Mutating a minibinder against a bacterial proteic killer suppression protein

The target was a bacterial proteic killer suppression protein, possibly a single domain of it. The site ran along a helix bearing charged, polar and small side chains, and continued onto a neighboring patch built around a phenylalanine and adjacent prolines.

Target sequence: MGCMIQSFRCKSTQAMFEGECPQRFSAIQAVAERKLAQLEAAQTLDFLRSPPGNRLEKLAGDREGQWSIRINAQWRICFTWSDLDPADVEIVDYH

Starting minibinder, 63 residues: DLALYIRLFIAYRNAKTADEMIAAVKKNGATKKDVKLFIKEMIEDGYEGNKKFQAFIKEFKNQ

In silico complex, binder last:
């Protein structure tokens, strides 16, 4: 019964989730915090298909096995979905 | 207030009508300013063209 982020891939993303904002994320802070909260609240992967601006996507190549939701044109949140929970969460520059 | 945003977002997803969402806004103690921010954030997330959402905006303005 997943409904919580299990792990973060990097300390910067974890800090953002915990209420600190690393300088490199300052311009996207409000949106990133909102998207992380949506991810934390997700009980299913399908929950993340809404809001439609998330543009939930299964990734390929070097990130095969991961999913992303969109922060903006440059930034996404990448994560895995295992045992009904999001894990390995990372804010990624994806331009 | 991030916790309020998430509660309103979940309520919106569960509401079948604009009136149900208005009731949820009141139940959560959201001020007019809180609701305006929620609306702005939902539009940023792609809800502007959604008919249920537009009906909520219209009904909220009538409050």
């Amino acid at each position: 019964m997943g409904c919580m982020i299990q792990s973060f891939r990097c300390k910067s993303t974890q800090a953002m989730f915990e209420g600190e904002c690393p300088q490199r994320f300052s311009a996207i802070q409000a949106v990133a915090e909102r998207k992380l909260a949506q991810l934390e609240a997700a009980q299913t992967l399908d929950f993340l298909r809404s809001p439609p601006g998330n543009r939930l996507e299964k990734l390929a190549g070097d990130r095969e096995g991961q999913w992303s939701i969109r922060i903006n044109a440059q930034w996404r949140i990448c994560f895995t979905w295992s045992d009904l929970d999001p894990a390995d969460v990372e804010i990624v520059d994806y331009h | 207030d991030l916790a309020l945003y998430i509660r309103l977002f979940i309520a919106y997803r569960n509401a079948k009508t604009a009136d149900e969402m208005i009731a949820a806004v009141k139940k959560n103690g959201a001020t007019k300013k809180d609701v305006k921010l929620f609306i702005k954030e939902m539009i940023e997330d792609g809800y502007e063209g959604n008919k249920k959402f537009q009906a909520f905006i219209k009904e909220f303005k009538n409050q």

At the start, Leu2, Tyr5 and Ile6 in the binder's first helix lay along the target helix between Glu33 and Gln38, while binder Phe9 and Arg13 reached target Phe47. In the binder's third helix, Glu41, Glu44 and Asp45 formed salt bridges with target Arg34, and Tyr47 in the following loop rested against target Pro51 and Pro52. All structures and outcomes here were computed, with each verdict coming from a predicted interface and none from an experiment.

Step 1. Phe9Tyr, in the first helix, outperformed the starting design in silico and became the running best. The ring kept its contacts with target Phe47 and Pro51, added Gln38, and hydrogen-bonded to the backbone of Ser50. Binder Ile6 also reached target Ala41. The added hydroxyl probably supplied a polar anchor at no cost to aromatic packing.

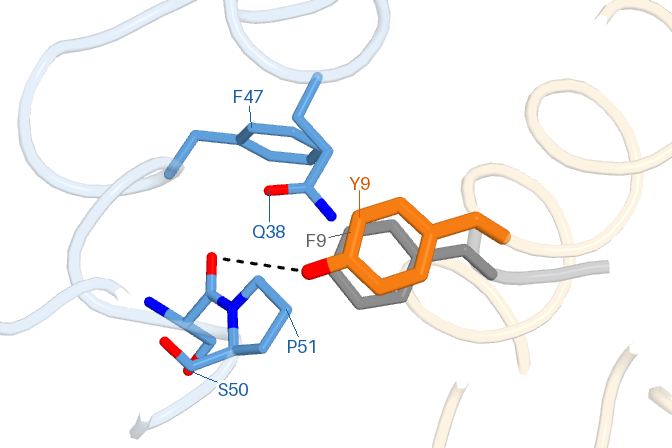
Phe9Tyr, with the old side chain in gray, the new one in orange, and target Gln38, Phe47, Ser50 and Pro51 in blue. Throughout, dashed lines are the polar contacts of just the one model drawn; some don't hold up in repeat predictions, and the text doesn't count them.

Step 2. With Tyr9Met, computed binding went down, so tyrosine stayed. Methionine still touched target Gln38, Phe47 and Pro51 but lost the hydrogen bond to Ser50, and binder Tyr5 lost its bond to target Gln38. A flexible chain seemed a poor substitute for a rigid ring here.

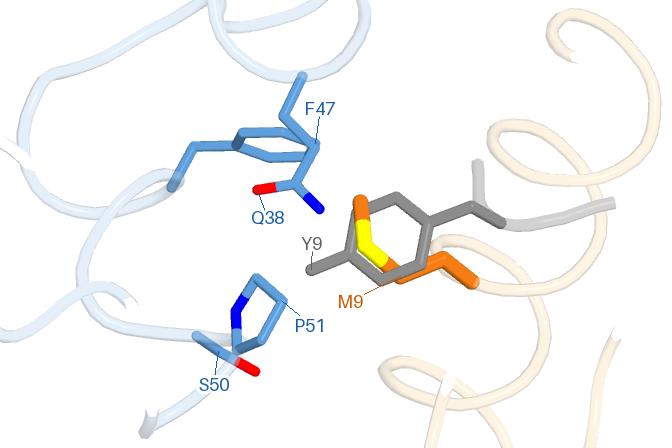
Tyr9Met beside target Gln38, Phe47, Ser50 and Pro51.

Step 3. Tyr5Thr, in the first helix, underperformed by a wide margin in silico and was dropped. Tyrosine had lain against target Arg34 and hydrogen-bonded to Gln38. The mutant could not be placed reliably on the target, but threonine was presumably too short to do both jobs.

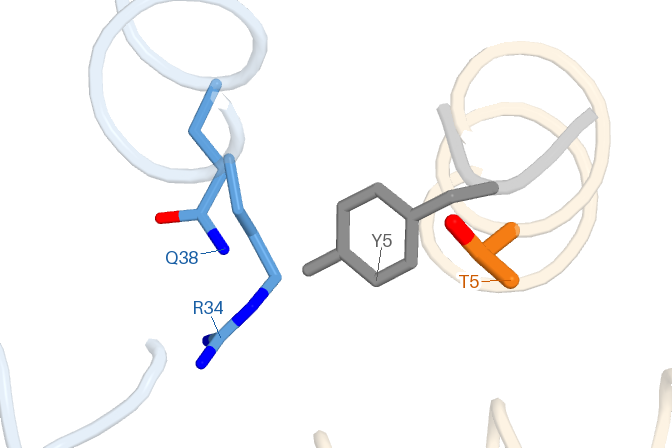
Tyr5Thr with target Arg34 and Gln38.

Step 4. Tyr5Phe sent computed binding sharply down and was discarded. The predicted complex was too uncertain to show new contacts. Because only the hydroxyl had been removed, the result suggested that the hydrogen bond to target Gln38 mattered, and that a ring to cover Arg34 was not enough.

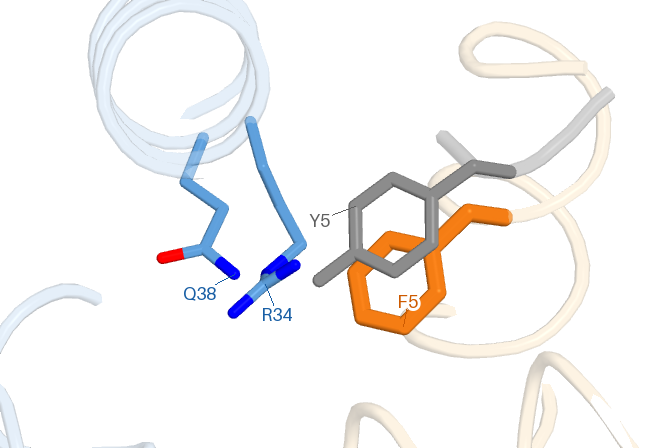
Tyr5Phe near target Arg34 and Gln38.

Step 5. Ile6Glu, in the first helix, greatly underperformed the running best in silico and was not kept. Isoleucine had nestled against target Ala37, Gln38 and Ala41, whereas glutamate gave no dependable binding arrangement. Burying a carboxylate against alanine methyl groups would likely have been costly.

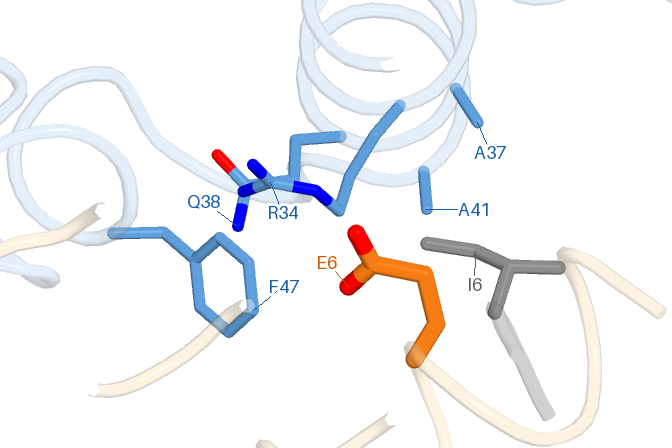
Ile6Glu among target Arg34, Ala37, Gln38, Ala41 and Phe47.

Step 6. With Tyr5Asp, computed binding fell steeply, and the mutation was rejected. No trustworthy placement emerged. Aspartate lacked the ring that had covered target Arg34 and probably the reach to bond with Gln38, and any attraction to the arginine apparently did not compensate.

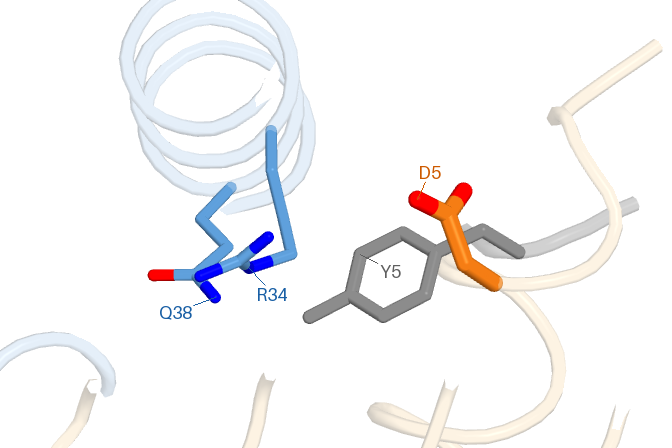
Tyr5Asp alongside target Arg34 and Gln38.

Step 7. Ile6Val underperformed in silico and left the running best unchanged. The mutant's position on the target was uncertain, so its contacts could not be read. Valine, also nonpolar and branched but one carbon smaller, may have left space unfilled beside target Ala37, Gln38 and Ala41. Its loss was smaller than that of glutamate, consistent with a preference for a nonpolar side chain facing the target's alanines.

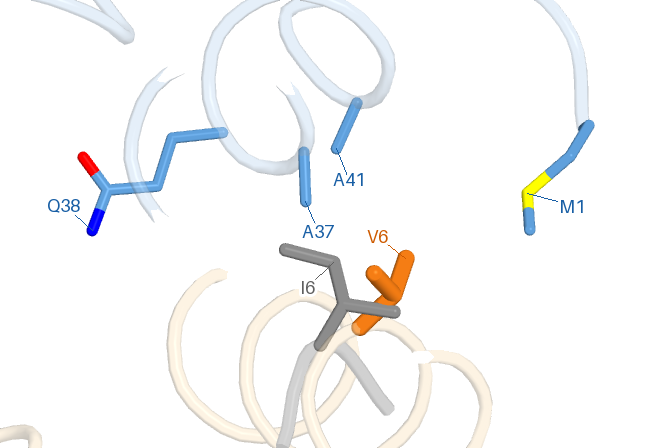
Ile6Val with target Ala37, Gln38 and Ala41.

Step 8. Arg13Pro drove computed binding far down and was set aside. Arginine had leaned on target Phe47 and hydrogen-bonded to its backbone, while the mutant could not be positioned with any certainty. Proline had no donor for that bond and may also have distorted the binder's first helix.

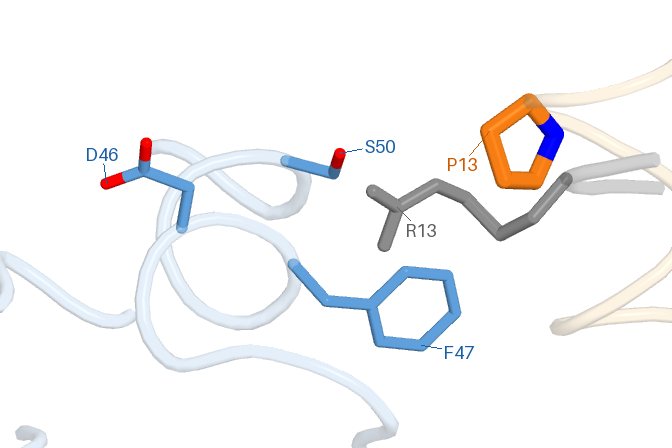
Arg13Pro near target Asp46, Phe47 and Ser50.

Step 9. Tyr9Trp and the loop mutation Gly46Phe together underperformed in silico, and neither was retained. Tryptophan kept contact with target Gln38, Phe47 and Pro51 but lost the Ser50 backbone bond. Glycine had only grazed target Pro52, whereas phenylalanine met Gly53. Binder Asp45 also lost its salt bridge to target Arg34. This step alone could not apportion the cost.

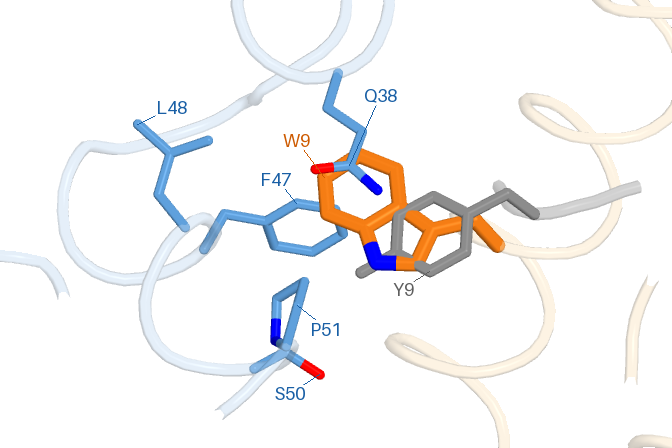
Tyr9Trp among target Gln38, Phe47, Leu48, Ser50 and Pro51.

Step 10. Tyr47Trp, in the binder's loop, raised computed binding greatly and joined the running best. Its contacts shifted from target Pro51 and Pro52 to Ser50 and Pro51. Binder Glu41 regained a salt bridge to target Arg34, although binder Tyr9 lost its Ser50 bond and Pro51 contact. The broader indole plausibly covered this proline-rich stretch more fully.

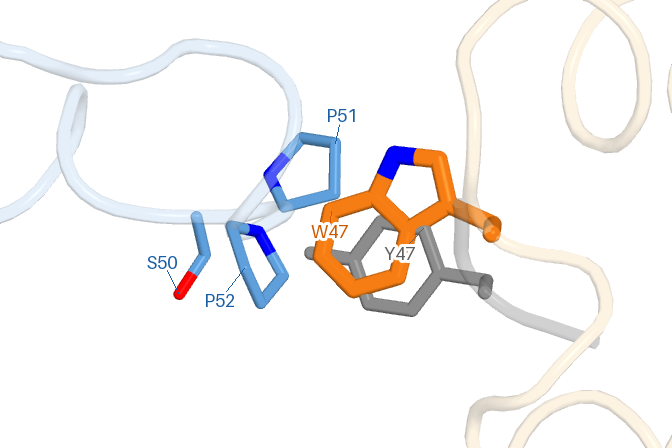
Tyr47Trp beside target Ser50, Pro51 and Pro52.

Step 11. The pair Ile6Val and Arg13Thr underperformed heavily in silico and was dropped. Valine touched target Ala37 but no longer Ala41. Threonine made no lasting contact, giving up arginine's packing and backbone bond at target Phe47. Valine had already been unfavorable alone, and the shorter side chain at position 13 probably added to the loss.

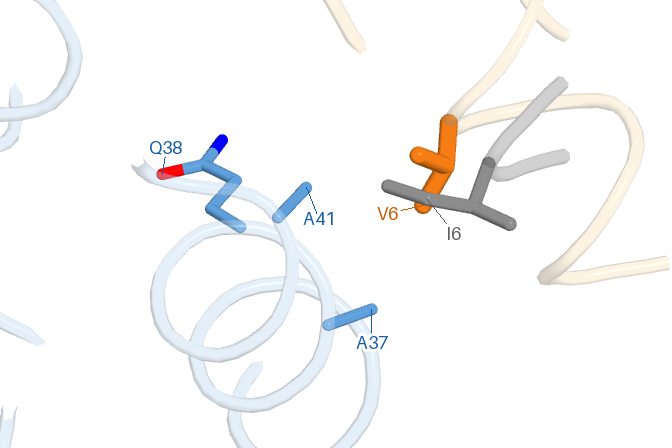
Ile6Val near target Ala37, Gln38 and Ala41.

Step 12. With Trp47Phe, computed binding went far down, so tryptophan stayed. The smaller ring sat against target Pro51 and Pro52, as tyrosine once had, and left Ser50. New hydrogen bonds from binder Tyr9 and Arg13 to the target's Ser50 backbone did not make up the difference, which pointed to the value of the larger ring.

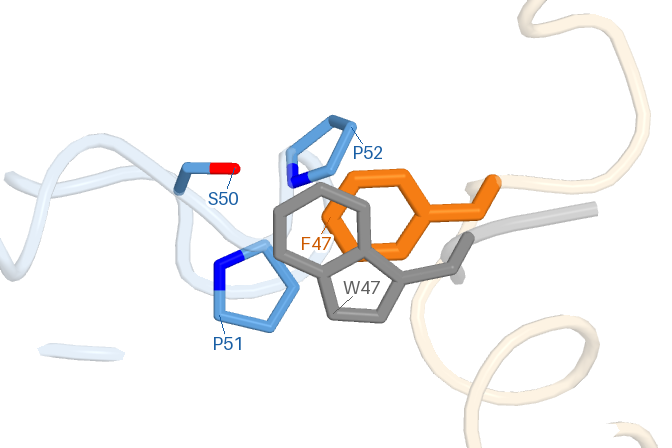
Trp47Phe with target Ser50, Pro51 and Pro52.

Step 13. Arg13Tyr with Glu44Tyr outperformed the running best in silico, and both were carried forward. Tyr13 exchanged arginine's bond to the target Phe47 backbone for one to Asp46, while lying against Phe47 and Ser50. In the third helix, Tyr44 traded a salt bridge with target Arg34 for contact with Val31 and a hydrogen bond to the Ile71 backbone. Binder Asp45 moved from target Arg34 to Lys35 and Gln38. Each tyrosine combined packing with a polar bond, but neither could be credited alone.

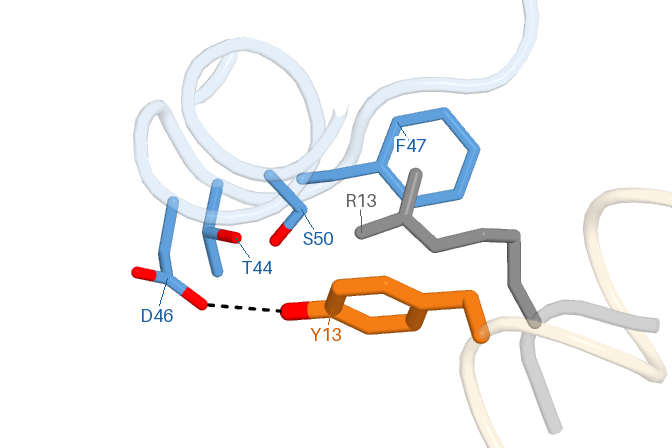
Arg13Tyr among target Thr44, Asp46, Phe47 and Ser50.

Step 14. Tyr9Trp, now alone, left computed binding about level and was not adopted. Tryptophan kept target Phe47 and Pro51 and added Gln38, while binder Ile6 lost target Ala41. Tyrosine no longer bonded to target Ser50 in this running best, which may explain why another large aromatic served as well.

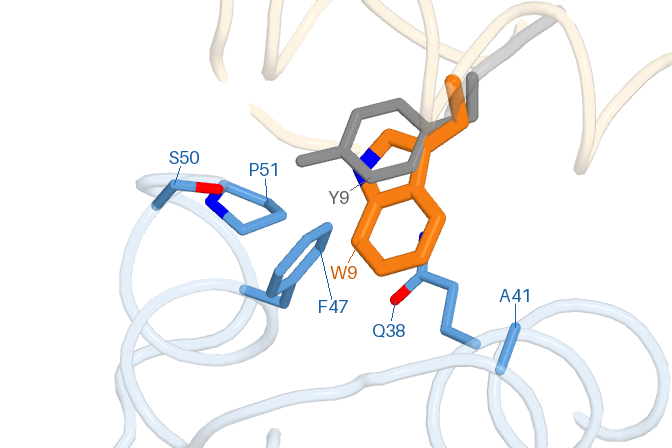
Tyr9Trp beside target Gln38, Ala41, Phe47, Ser50 and Pro51.

Step 15. Tyr13Trp underperformed in silico and was discarded. The indole still met target Phe47 and Ser50, but the hydrogen bond to Asp46 disappeared, as did the salt bridge from binder Glu41 to target Arg34. Extra ring surface apparently could not replace a well-placed hydroxyl.

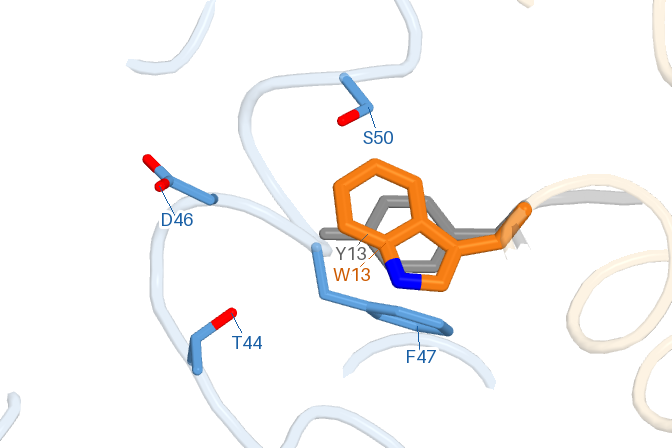
Tyr13Trp with target Thr44, Asp46, Phe47 and Ser50.

Step 16. Tyr13His lowered computed binding, leaving the running best unchanged. Histidine retained target Phe47 but lost Ser50 and the Asp46 bond, and binder Glu41 again lost its salt bridge. Although capable of hydrogen bonding, the smaller ring probably fell short of tyrosine's reach.

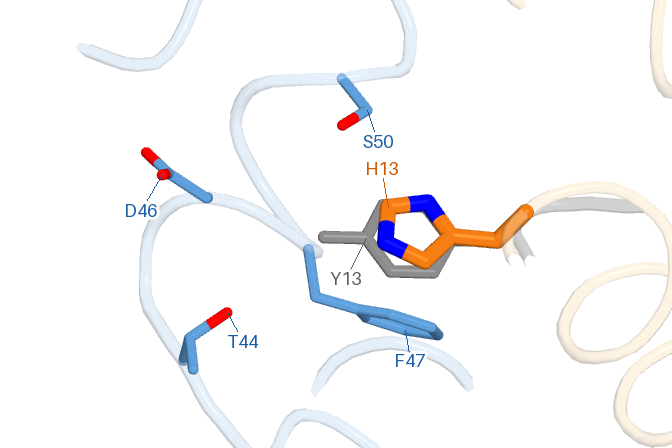
Tyr13His near target Thr44, Asp46, Phe47 and Ser50.

Step 17. Gly46Phe by itself underperformed in silico, so glycine remained. Where glycine had just brushed target Pro52 and Gly53, phenylalanine pressed against both and Arg55. However, binder Asp45 lost its bond to target Gln38, and binder Leu2 and Ile6 lost target Glu33 and Ala41, respectively. Added bulk or reduced loop flexibility may have shifted the binder.

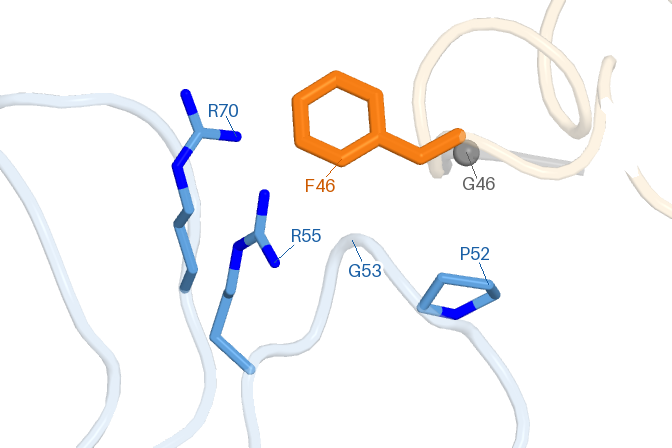
Gly46Phe beside target Pro52, Gly53, Arg55 and Arg70.

Step 18. Glu41Gln with Asp45Thr, both in the third helix, brought computed binding sharply down and was rejected. Glutamine still touched target Arg34 but formed no salt bridge. Threonine lay against target Val31 and Arg34, abandoning aspartate's links to Lys35, Gln38, Pro51 and Gly53. Removing negative charge opposite a basic patch was a likely cause, though the mutations were not separated.

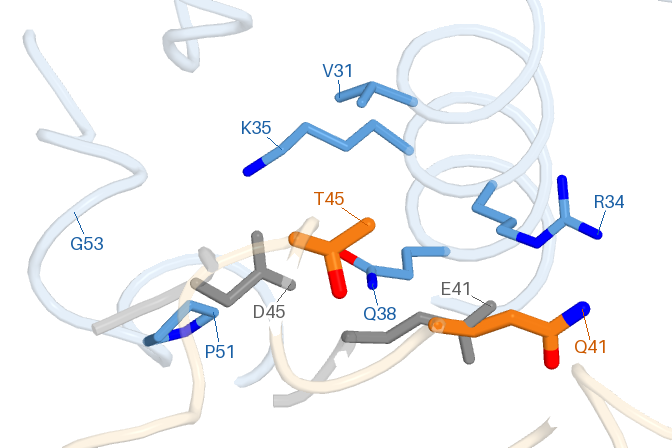
Asp45Thr and Glu41Gln with target Val31, Arg34, Lys35, Gln38, Pro51 and Gly53.

Step 19. With Tyr13Met, computed binding went down, and the mutation was not kept. Methionine touched only target Ser50, losing Phe47 and the Asp46 bond, and the salt bridge to target Arg34 passed from binder Glu41 to Asp45. The position again appeared to favor a ring tipped with a hydroxyl.

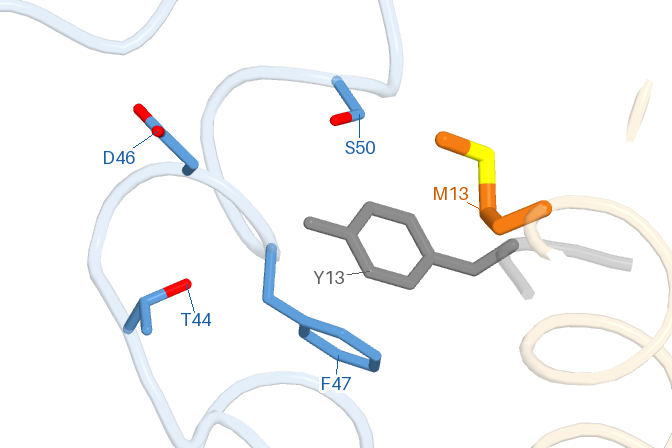
Tyr13Met alongside target Thr44, Asp46, Phe47 and Ser50.

The overall best was the design from step 13, carrying Phe9Tyr, Arg13Tyr, Glu44Tyr and Tyr47Trp. It far outperformed the start in silico, and its interface was predicted with confidence.

Final sequence: DLALYIRLYIAYYNAKTADEMIAAVKKNGATKKDVKLFIKEMIYDGWEGNKKFQAFIKEFKNQ

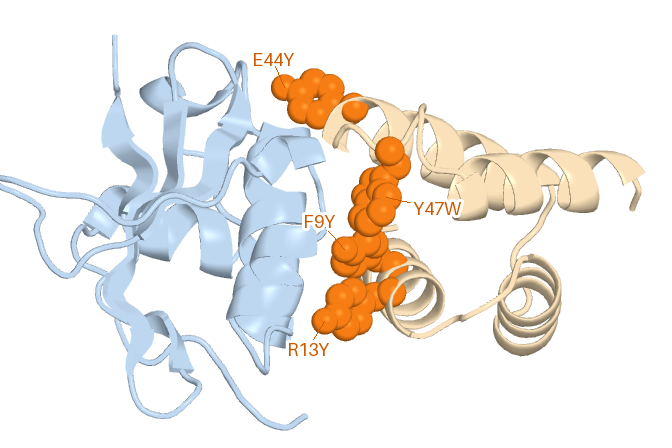
The whole final complex, with the target in pale blue, the binder in pale orange, and side chains that differ from the start as orange spheres.

Along the target helix, the predictions favored a binder with tyrosine at position 5, to cover target Arg34 and bond to Gln38, and isoleucine at 6, to fill the space by target Ala37 and Ala41. Over the target patch from Asp46 to Pro52 they favored aromatics: tyrosine at binder position 9, where tryptophan was tolerated in the final design, tyrosine at 13, and tryptophan at 47, the largest single gain. In the binder's third helix they favored acidic Glu41 and Asp45 opposite target Arg34 and Lys35, and Tyr44 toward target Val31 and Ile71, though these were tested only in paired mutations. They argued against shortening positions 5, 6 or 13, removing the Tyr5 hydroxyl, placing negative charge at 6, methionine at 9 or proline at 13, shrinking the ring at 47, adding bulk at Gly46, and neutralizing the acidic pair.